Sequence edits to a nanobody modelled against a bacterial DUSAM domain-containing protein

Target sequence: MAESIDWDPVRELARRVEAGEALSLTAEVRALLLRSAREVGIPEEDAHAAVAGVATATALLHETRRRIRDGSQRLMRALTGARRLRDAGDAAGARALLEDVLAVEQVPLYREQAELALEDME

Starting nanobody (VHH) sequence: EVQLVESGGGLVQPGGSLTLSCAASGFTISRAIVAWYRQAPGKKRELVAGIFPFGDANYMDSVKGRFTISRDNAKNSVYLQMNSLRAEDTAVYYCATFGVRRSGSPSNSYFLLWGQGTLVTVSS

Here is the predicted structure of the unmutated complex.
């Protein structure tokens, strides 16, 4: 299934909550949290339980944001390092950096990018 | 045929601002990871900022809060807004893509397309 991922709403919601706004657990916010949690690899049962209360929904929001932020940083560093090692003639080292991403990454989109990078490593 | 066109470099005083532009041609930038790198004299080329197709951005620690990377898919472009510039920001800045696929660039997913770069000089 082709994804139409848009994490801007969850980023903005997290920013408002971090600035001190209380999370208002409307139907729209619940739907956003459930969708974004799925997109970052959080089990559906855990996400569903989390949106039942404000405190747990806030924790879900922060974990979702953490996975997006940390995963993007991890992947960007690995892509940069893999290019440097490949240019230096160390193809095995370049592959290892990308495989290290796959060993820990839970976000499906970031896993896919690492896999594409490995596939194109020639 | 496939190009990234960098612009916006120049001479600026400490504390000043510049906006660098990176316009893509020959491929669609909306699904690419795009990054700005810089290379100061005598230094390795280093990542400055990167942006993913879904708007999430990464920054090196020394530029956080001063630089902002953004994407305008309608203009097929990425920008680097540089504020509060310091002498140590002096470098040639390169725009690059990663994850670009086969249409228009069949074997370039690991080739960051390096133009000639755009020079940023921060001095009095």
């Amino acid at each position: 299934m082709a994804e139409s991922i848009d994490w801007d709403p969850v980023r903005e919601l997290a920013r408002r909550v971090e600035a001190g706004e209380a999370l208002s657990l409307t139907a729209e916010v619940r739907a956003l949290l459930l969708r974004s949690a799925r997109e970052v690899g959080i089990p559906e049962e855990d996400a569903h339980a989390a949106v039942a209360g404000v405190a747990t929904a806030t924790a879900l929001l922060h974990e979702t944001r953490r996975r997006i932020r940390d995963g993007s940083q991890r992947l960007m560093r690995a892509l940069t390092g893999a290019r440097r090692l490949r240019d230096a003639g160390d193809a095995a080292g370049a592959r290892a950096l990308l495989e290290d991403v796959l060993a820990v990454e839970q976000v499906p989109l970031y896993r896919e990018q690492a896999e594409l990078a490995l596939e194109d490593m020639e | 045929e496939v190009q990234l066109v960098e612009s916006g470099g120049g001479l600026v005083q400490p504390g000043g601002s510049l906006t660098l532009s990176c316009a893509a041609s020959g491929f669609t930038i909306s699904r690419a990871i795009v990054a700005w790198y810089r290379q100061a004299p005598g230094k390795k080329r280093e990542l400055v900022a990167g942006i993913f197709p879904f708007g999430d951005a990464n920054y090196m620690d020394s530029v956080k809060g001063r630089f902002t990377i953004s994407r305008d898919n309608a203009k097929n472009s990425v920008y680097l807004q540089m504020n509060s510039l310091r002498a140590e920001d002096t470098a040639v800045y390169y725009c690059a893509t990663f994850g670009v696929r086969r249409s228009g660039s069949p074997s370039n997913s690991y080739f960051l397309l390096w133009g000639q770069g755009t020079l940023v000089t921060v001095s009095s």

The site on the DUSAM domain-containing protein is mostly helical, taking in target residues from R65 to R86 and L109 to M121, along with the N-terminal stretch around W7. It combines nonpolar side chains such as L75, M76 and L79 with charged ones such as R11, R65, R83 and D120. The starting binder meets it with all three CDR loops and with framework residues Y37, L47 and W114.

All structures and binding effects described here come from computational prediction, and none has been measured. Numbering runs sequentially along each chain and follows no antibody scheme. Every edit is made to the binder and judged against the baseline, the best design so far.

Round 1. The edits are R31H in CDR1 and F98I and Y110R in CDR3. R31 grazes target E3, F98 rests on target L79, and binder Y110 lies against target A117 and D120. Predicted affinity is lower. H31 and I98 keep the same partners and R110 forms a salt bridge with target E119, but binder F54 loses its backbone hydrogen bond to target R11. The new charge pair may not repay the lost bond and aromatic packing.

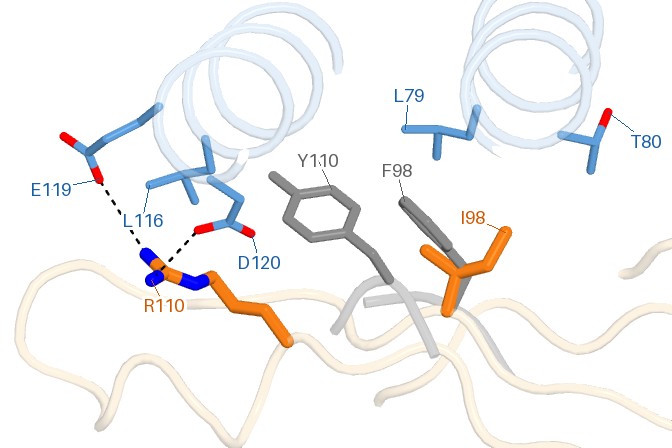
Y110R and F98I near target L79, E119 and D120, with old side chains gray, new ones orange and target residues blue. In every panel, a dashed line is a polar contact in that particular model; the text follows the consensus of the predictions, so the two can differ.

Round 2. F52L is combined with R102A and Y110E. F52, in CDR2, sits against target S72, L75, M76 and Y110. Binder Y110 meets target A117 and D120, while R102 has no stable partner. Together the edits are predicted to weaken binding sharply. The variant cannot be placed reliably, so no contacts are available to explain the loss.

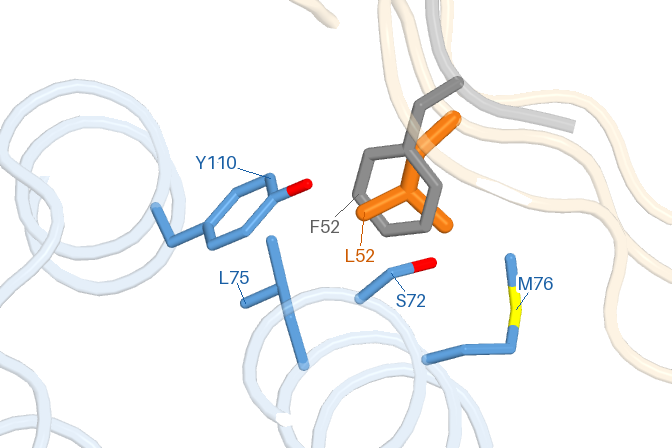
F52L beside target S72, L75, M76 and Y110.

Round 3. I33P, G50A and S109A alter one residue in each CDR. I33 leans on target M76 and Q113, while G50 and S109 just reach target M76 and D120, respectively. Predicted affinity is much lower, and no dependable binding geometry emerges. Proline removes a backbone NH and might distort the end of CDR1, though its effect is not isolated.

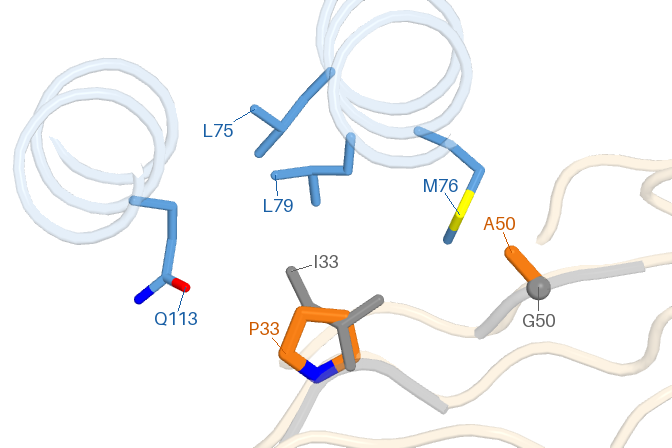
I33P and G50A, overlaid on the baseline pose, near target L75, M76, L79 and Q113.

Round 4. F52P and F54I replace both CDR2 phenylalanines. F52 covers the patch around target M76, and F54 contacts target I5, W7 and L109 while its backbone bonds to target R11. Predicted affinity is essentially unchanged, and the baseline stays. The binder adopts a different pose in which neither new residue holds a steady contact, so the tie says little about what the original arrangement tolerates.

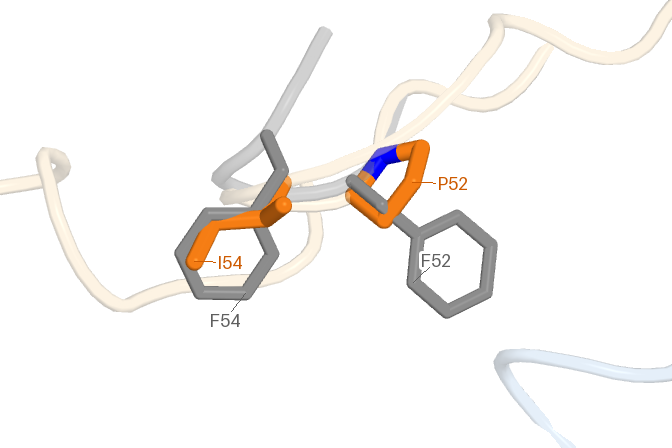
F54I and F52P, with the baseline overlaid on the new pose and no target residue near enough to draw.

Round 5. This round tests I33M, F98M and Y110K. I33 touches target M76 and Q113, F98 touches target L79, and binder Y110 touches target A117 and D120. The set is predicted to weaken binding. In a shifted pose, M33 retains only M76, K110 retains only D120, and M98 adds A117. Binder G55 gains a backbone hydrogen bond to target R11. The flexible replacements may fit less snugly than the branched and aromatic originals.

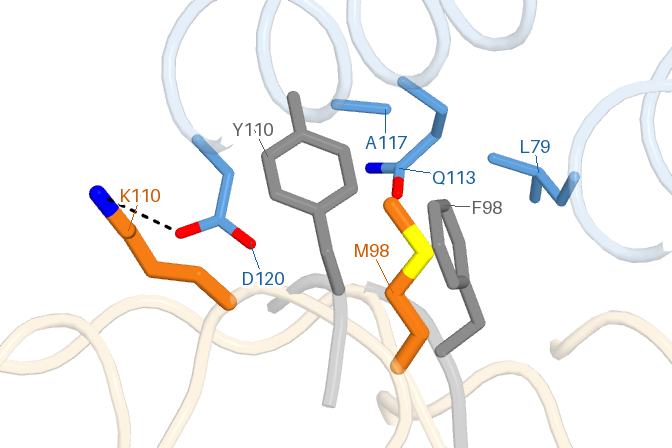
Y110K and F98M near target L79, A117 and D120, with the baseline overlaid on the new pose.

Round 6. F52L and F54A shrink the side chains that face the target's M76 patch and its I5, W7 and L109 cluster. A large drop in predicted affinity follows, with no trustworthy pose. Removing both rings in this way may leave CDR2 with too little nonpolar surface.

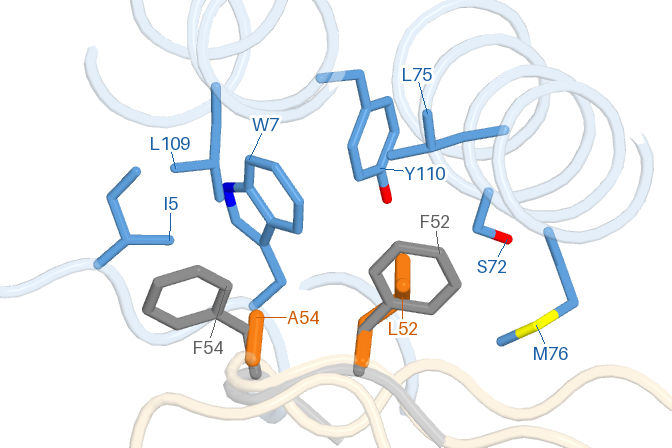
F54A and F52L, overlaid on the baseline pose, near target I5, W7, L75, M76 and L109.

Round 7. R101D and Y110S both fall in CDR3, where R101 brushes target L116 and binder Y110 lies on target A117 and D120. The pair is predicted to weaken binding greatly, and the binder's placement is uncertain. One possibility is that the new aspartate is repelled by target E119 and D120.

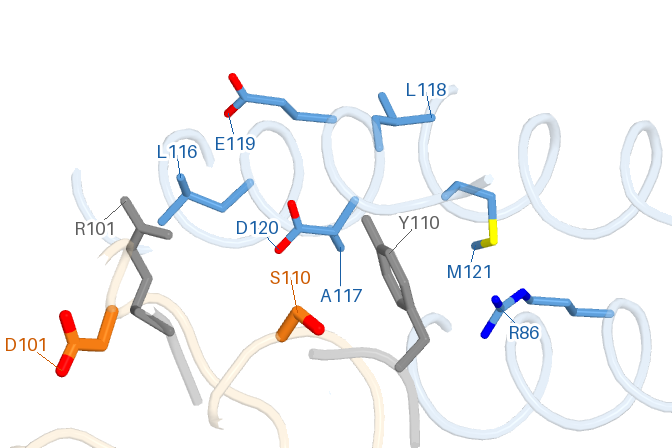
Y110S and R101D, overlaid on the baseline pose, near target L116, A117, E119 and D120.

Round 8. F52M, Y110W and L112Y are made together. F52 spans target S72, L75, M76 and Y110, binder Y110 meets target A117 and D120, and L112 skims target R83. The variant has lower predicted affinity. Y112 settles against R83, but M52 gives up L75 and M76, and W110 hardly reaches D120. The lost packing plausibly outweighs the gain.

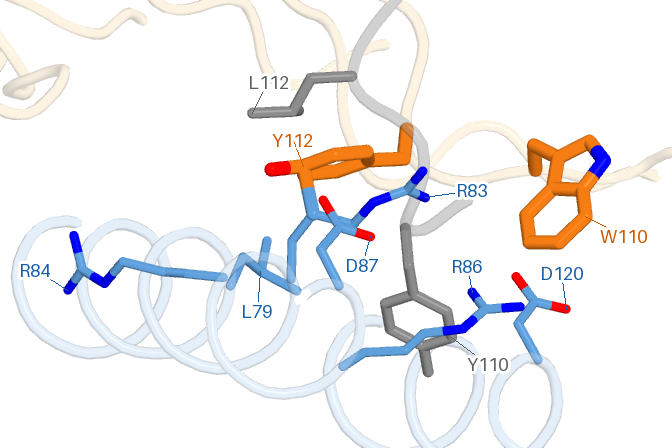
Y110W and L112Y near target R83, R86 and D120, with the baseline overlaid on the new pose.

Round 9. The edits are I33S, F52Y and G99S. I33 and F52 both bear on target M76, and I33 also contacts target Q113, which G99 only grazes. Predicted affinity is far lower, and the model finds no reliable complex. Adding hydroxyl groups at positions 33 and 52 may be costly against such a nonpolar surface.

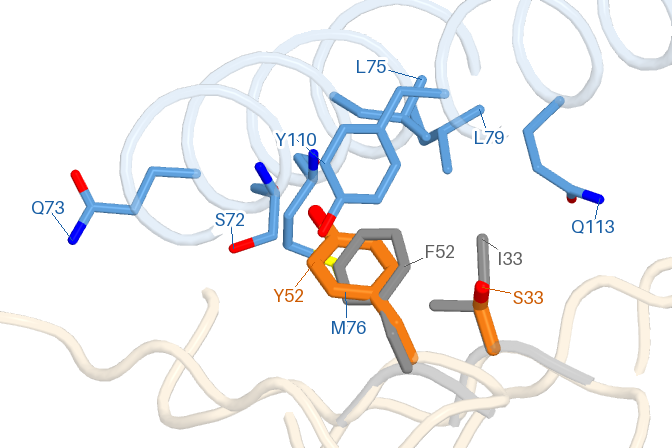
F52Y and I33S, overlaid on the baseline pose, near target S72, L75, M76 and Q113.

Round 10. F54G accompanies V100P and R102A. F54 lies against target I5, W7 and L109 and bonds through its backbone to target R11, whereas V100 and R102 have no lasting contacts. The combination is predicted to strengthen binding, and all three edits enter the baseline. G54 makes a backbone-to-backbone hydrogen bond with target W7, while P100 and A102 still lack steady partners. Glycine may let CDR2 approach more closely and proline may stiffen CDR3, but their contributions cannot be separated.

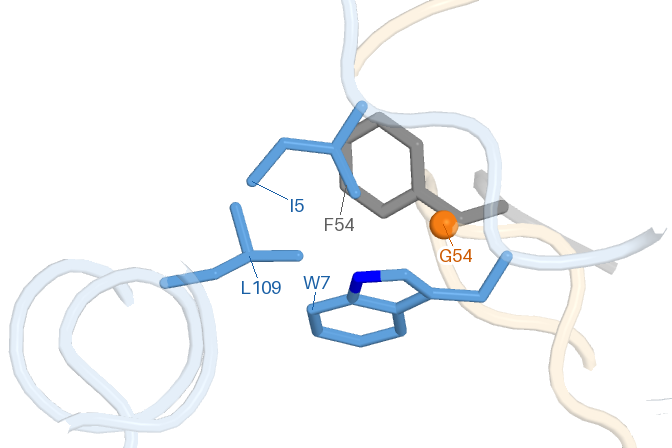
F54G beside target I5, W7 and L109.

Round 11. N58H is paired with S107G. N58 hydrogen-bonds to target S72 and rests on target Q73, and S107 has no regular partner. Predicted affinity falls. H58 preserves both interactions and also presses on S72, but binder D56 loses its own hydrogen bond to that serine. The bulkier ring may disturb this small polar network.

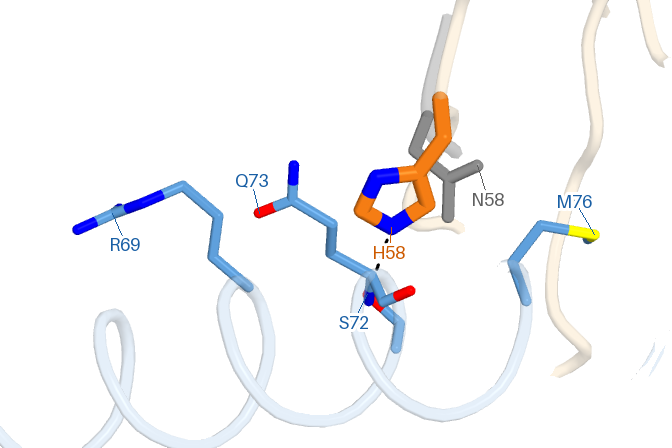
N58H beside target R69, S72, Q73 and M76.

Round 12. This round introduces D56F, R101N and S109G. D56 forms salt bridges with target R11 and R65, contacts target I68 and hydrogen-bonds to target S72. R101 and S109 lightly touch target D120 and R86, respectively. The edits are predicted to weaken binding severely, leaving no credible pose. Loss of the carboxylate is a likely cause, since phenylalanine supplies neither its charge nor its hydrogen bond.

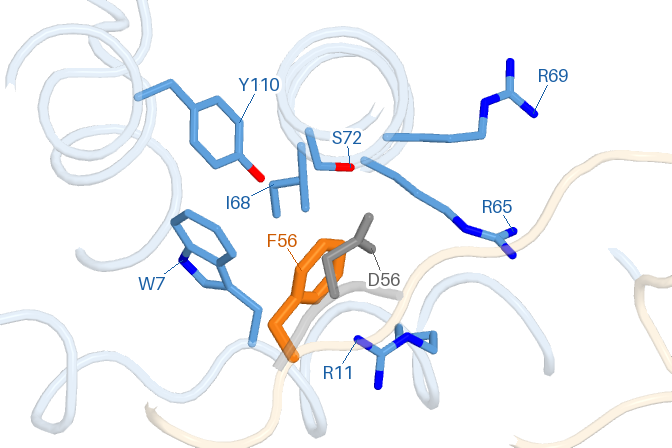
D56F among target R11, R65, I68 and S72.

Round 13. R101Q and F111L change CDR3, where R101 grazes target D120 and F111 now lies on target A117 and D120. Affinity is predicted to be lower. Q101 has no stable contact, and L111 only skims target R83, R86 and D120. Leucine may be too small to fill the space the ring occupies.

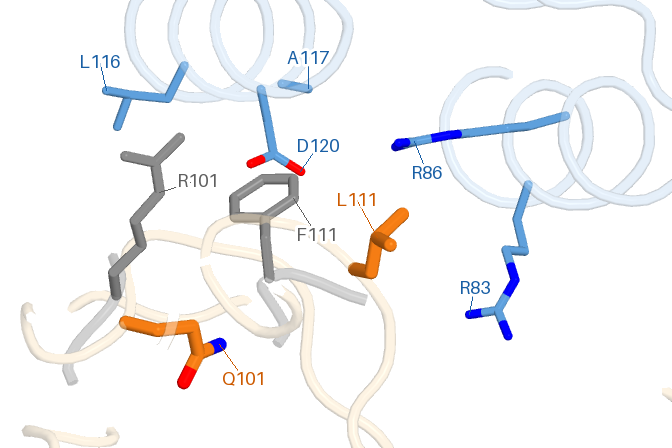
F111L and R101Q near target R83, R86, A117 and D120.

Round 14. G54Y, N108Q and F111Y each enlarge a residue. G54 bonds to the backbone of target W7, N108 just reaches target D120, and F111 covers target A117 and D120. Predicted affinity is much lower, and the complex cannot be modelled with confidence. Tyrosine could obstruct the close backbone approach at 54 or bury an unpaired hydroxyl at 111.

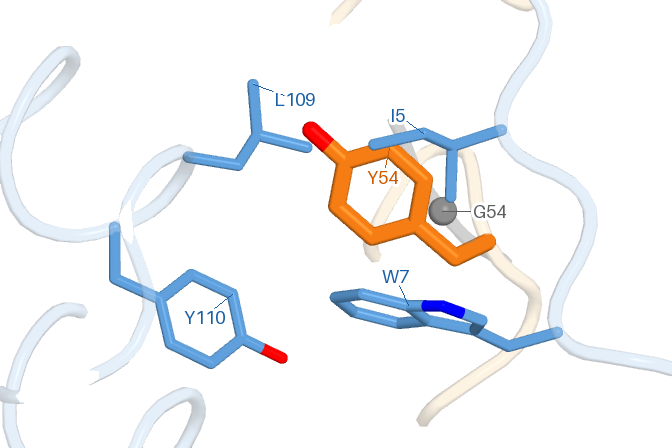
G54Y beside target I5, W7, L109 and Y110.

Round 15. F98I is tested with N108D and S109T. F98 sits on target L79, while N108 and S109 make marginal contact with target D120 and R86, respectively. These edits are predicted to weaken binding substantially. I98 touches target M76 as well as L79, and D108 and T109 hold no steady contacts. Such modest differences do not explain the size of the loss.

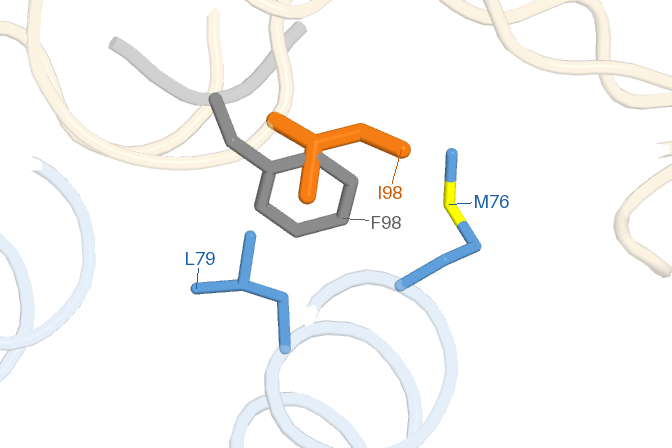
F98I beside target M76 and L79.

Round 16. The edits are S103L, N108S and Y110E. N108 brushes target D120, and neither S103 nor binder Y110 has a consistent partner in this baseline. Predicted affinity is higher, and all three edits are carried forward. E110 just reaches target R86, while L103 and S108 have no steady contacts. Elsewhere, binder P53 gains packing against target L109 and Q113, and the R101 backbone bonds to target D120, although binder A35 and Y37 release target M76 and T80, respectively. The benefit may be indirect, arising as the loops resettle.

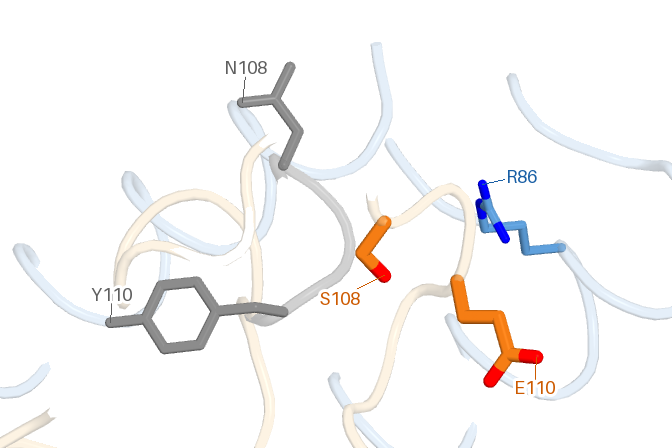
Y110E and N108S near target R86, with the baseline overlaid on the new pose.

Round 17. G50S is combined with F111I. G50 grazes target M76, and F111 now nestles among target L79, A82, R83, R86, A117 and M121. Predicted affinity drops steeply. S50 still grazes M76, but the pose shifts and I111 keeps only a glancing contact with R83. Binder F98 and P100 gain packing, while R31 loses its backbone bond to target Q113 and I33 leaves target L75 and Q113. The branched isoleucine probably cannot anchor CDR3 as the ring does.

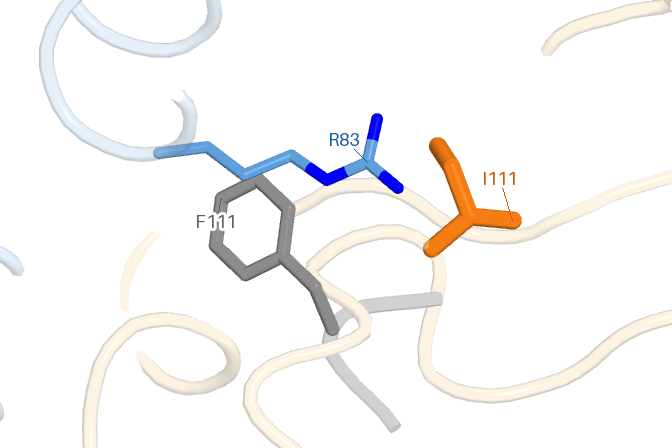
F111I near target R83, with the baseline overlaid on the new pose.

Round 18. F52L is paired with P106S. F52 contacts target S72, L75, M76 and Y110, and P106 has no stable partner. The pair is predicted to strengthen binding and joins the baseline. L52 keeps the same partners, and S106 gains none. Binder I33, Y37 and N58 pick up target L79, R83 and M76, respectively, while S109 loses a backbone hydrogen bond to target R86. Leucine may let its neighbours sit closer, but F52L also features in the large predicted losses of rounds 2 and 6, so any benefit appears to depend on context.

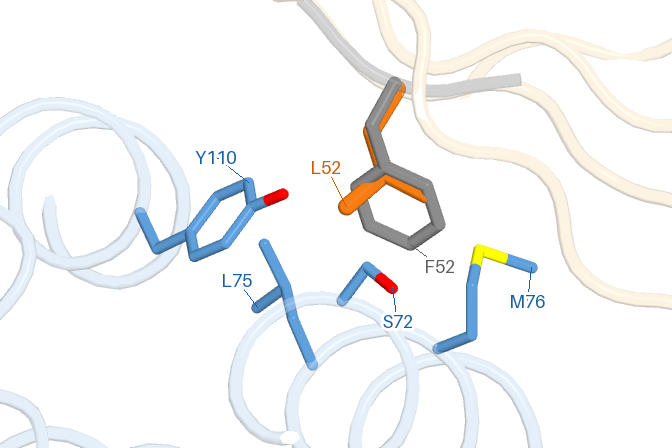
F52L beside target S72, L75, M76 and Y110.

The best design is the round 18 variant, which carries F52L, F54G, V100P, R102A, S103L, P106S, N108S and Y110E. Its predicted affinity is far higher than that of the start, and its interface is modelled with confidence.

Final sequence: EVQLVESGGGLVQPGGSLTLSCAASGFTISRAIVAWYRQAPGKKRELVAGILPGGDANYMDSVKGRFTISRDNAKNSVYLQMNSLRAEDTAVYYCATFGPRALGSSSSSEFLLWGQGTLVTVSS

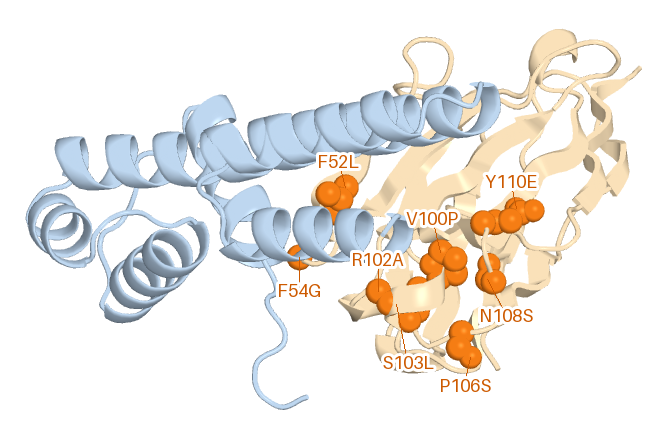
The final complex, with the target pale blue, the binder pale orange and side chains that differ from the start as orange spheres.

The predictions favor a binder that covers target L75, M76 and L79 with nonpolar side chains, here I33, L47, L52 and F98. They also favor phenylalanine at binder position 111, lodged between the target helices bearing R83 and A117, with binder Y37, L112 and W114 gathered on R83. In CDR2, the preferred arrangement has glycine at 54 bonding to the backbone of target W7, aspartate at 56 pairing with target R65, and asparagine at 58 sharing target S72 with that aspartate. Backbone hydrogen bonds from binder R31 to target Q113, and from binder R101 and A102 to target D120, complete the interface.

Predicted affinity is lower in variants that replace binder I33, D56, N58, F98, R101 or F111, enlarge G50, or put tyrosine at 54, so these are the changes to avoid. Because every edit is tested alongside others, each preference remains an inference. The surrounding sequence also matters: F52L, R102A and Y110E together are predicted to weaken the starting binder greatly, yet all three appear in the best design.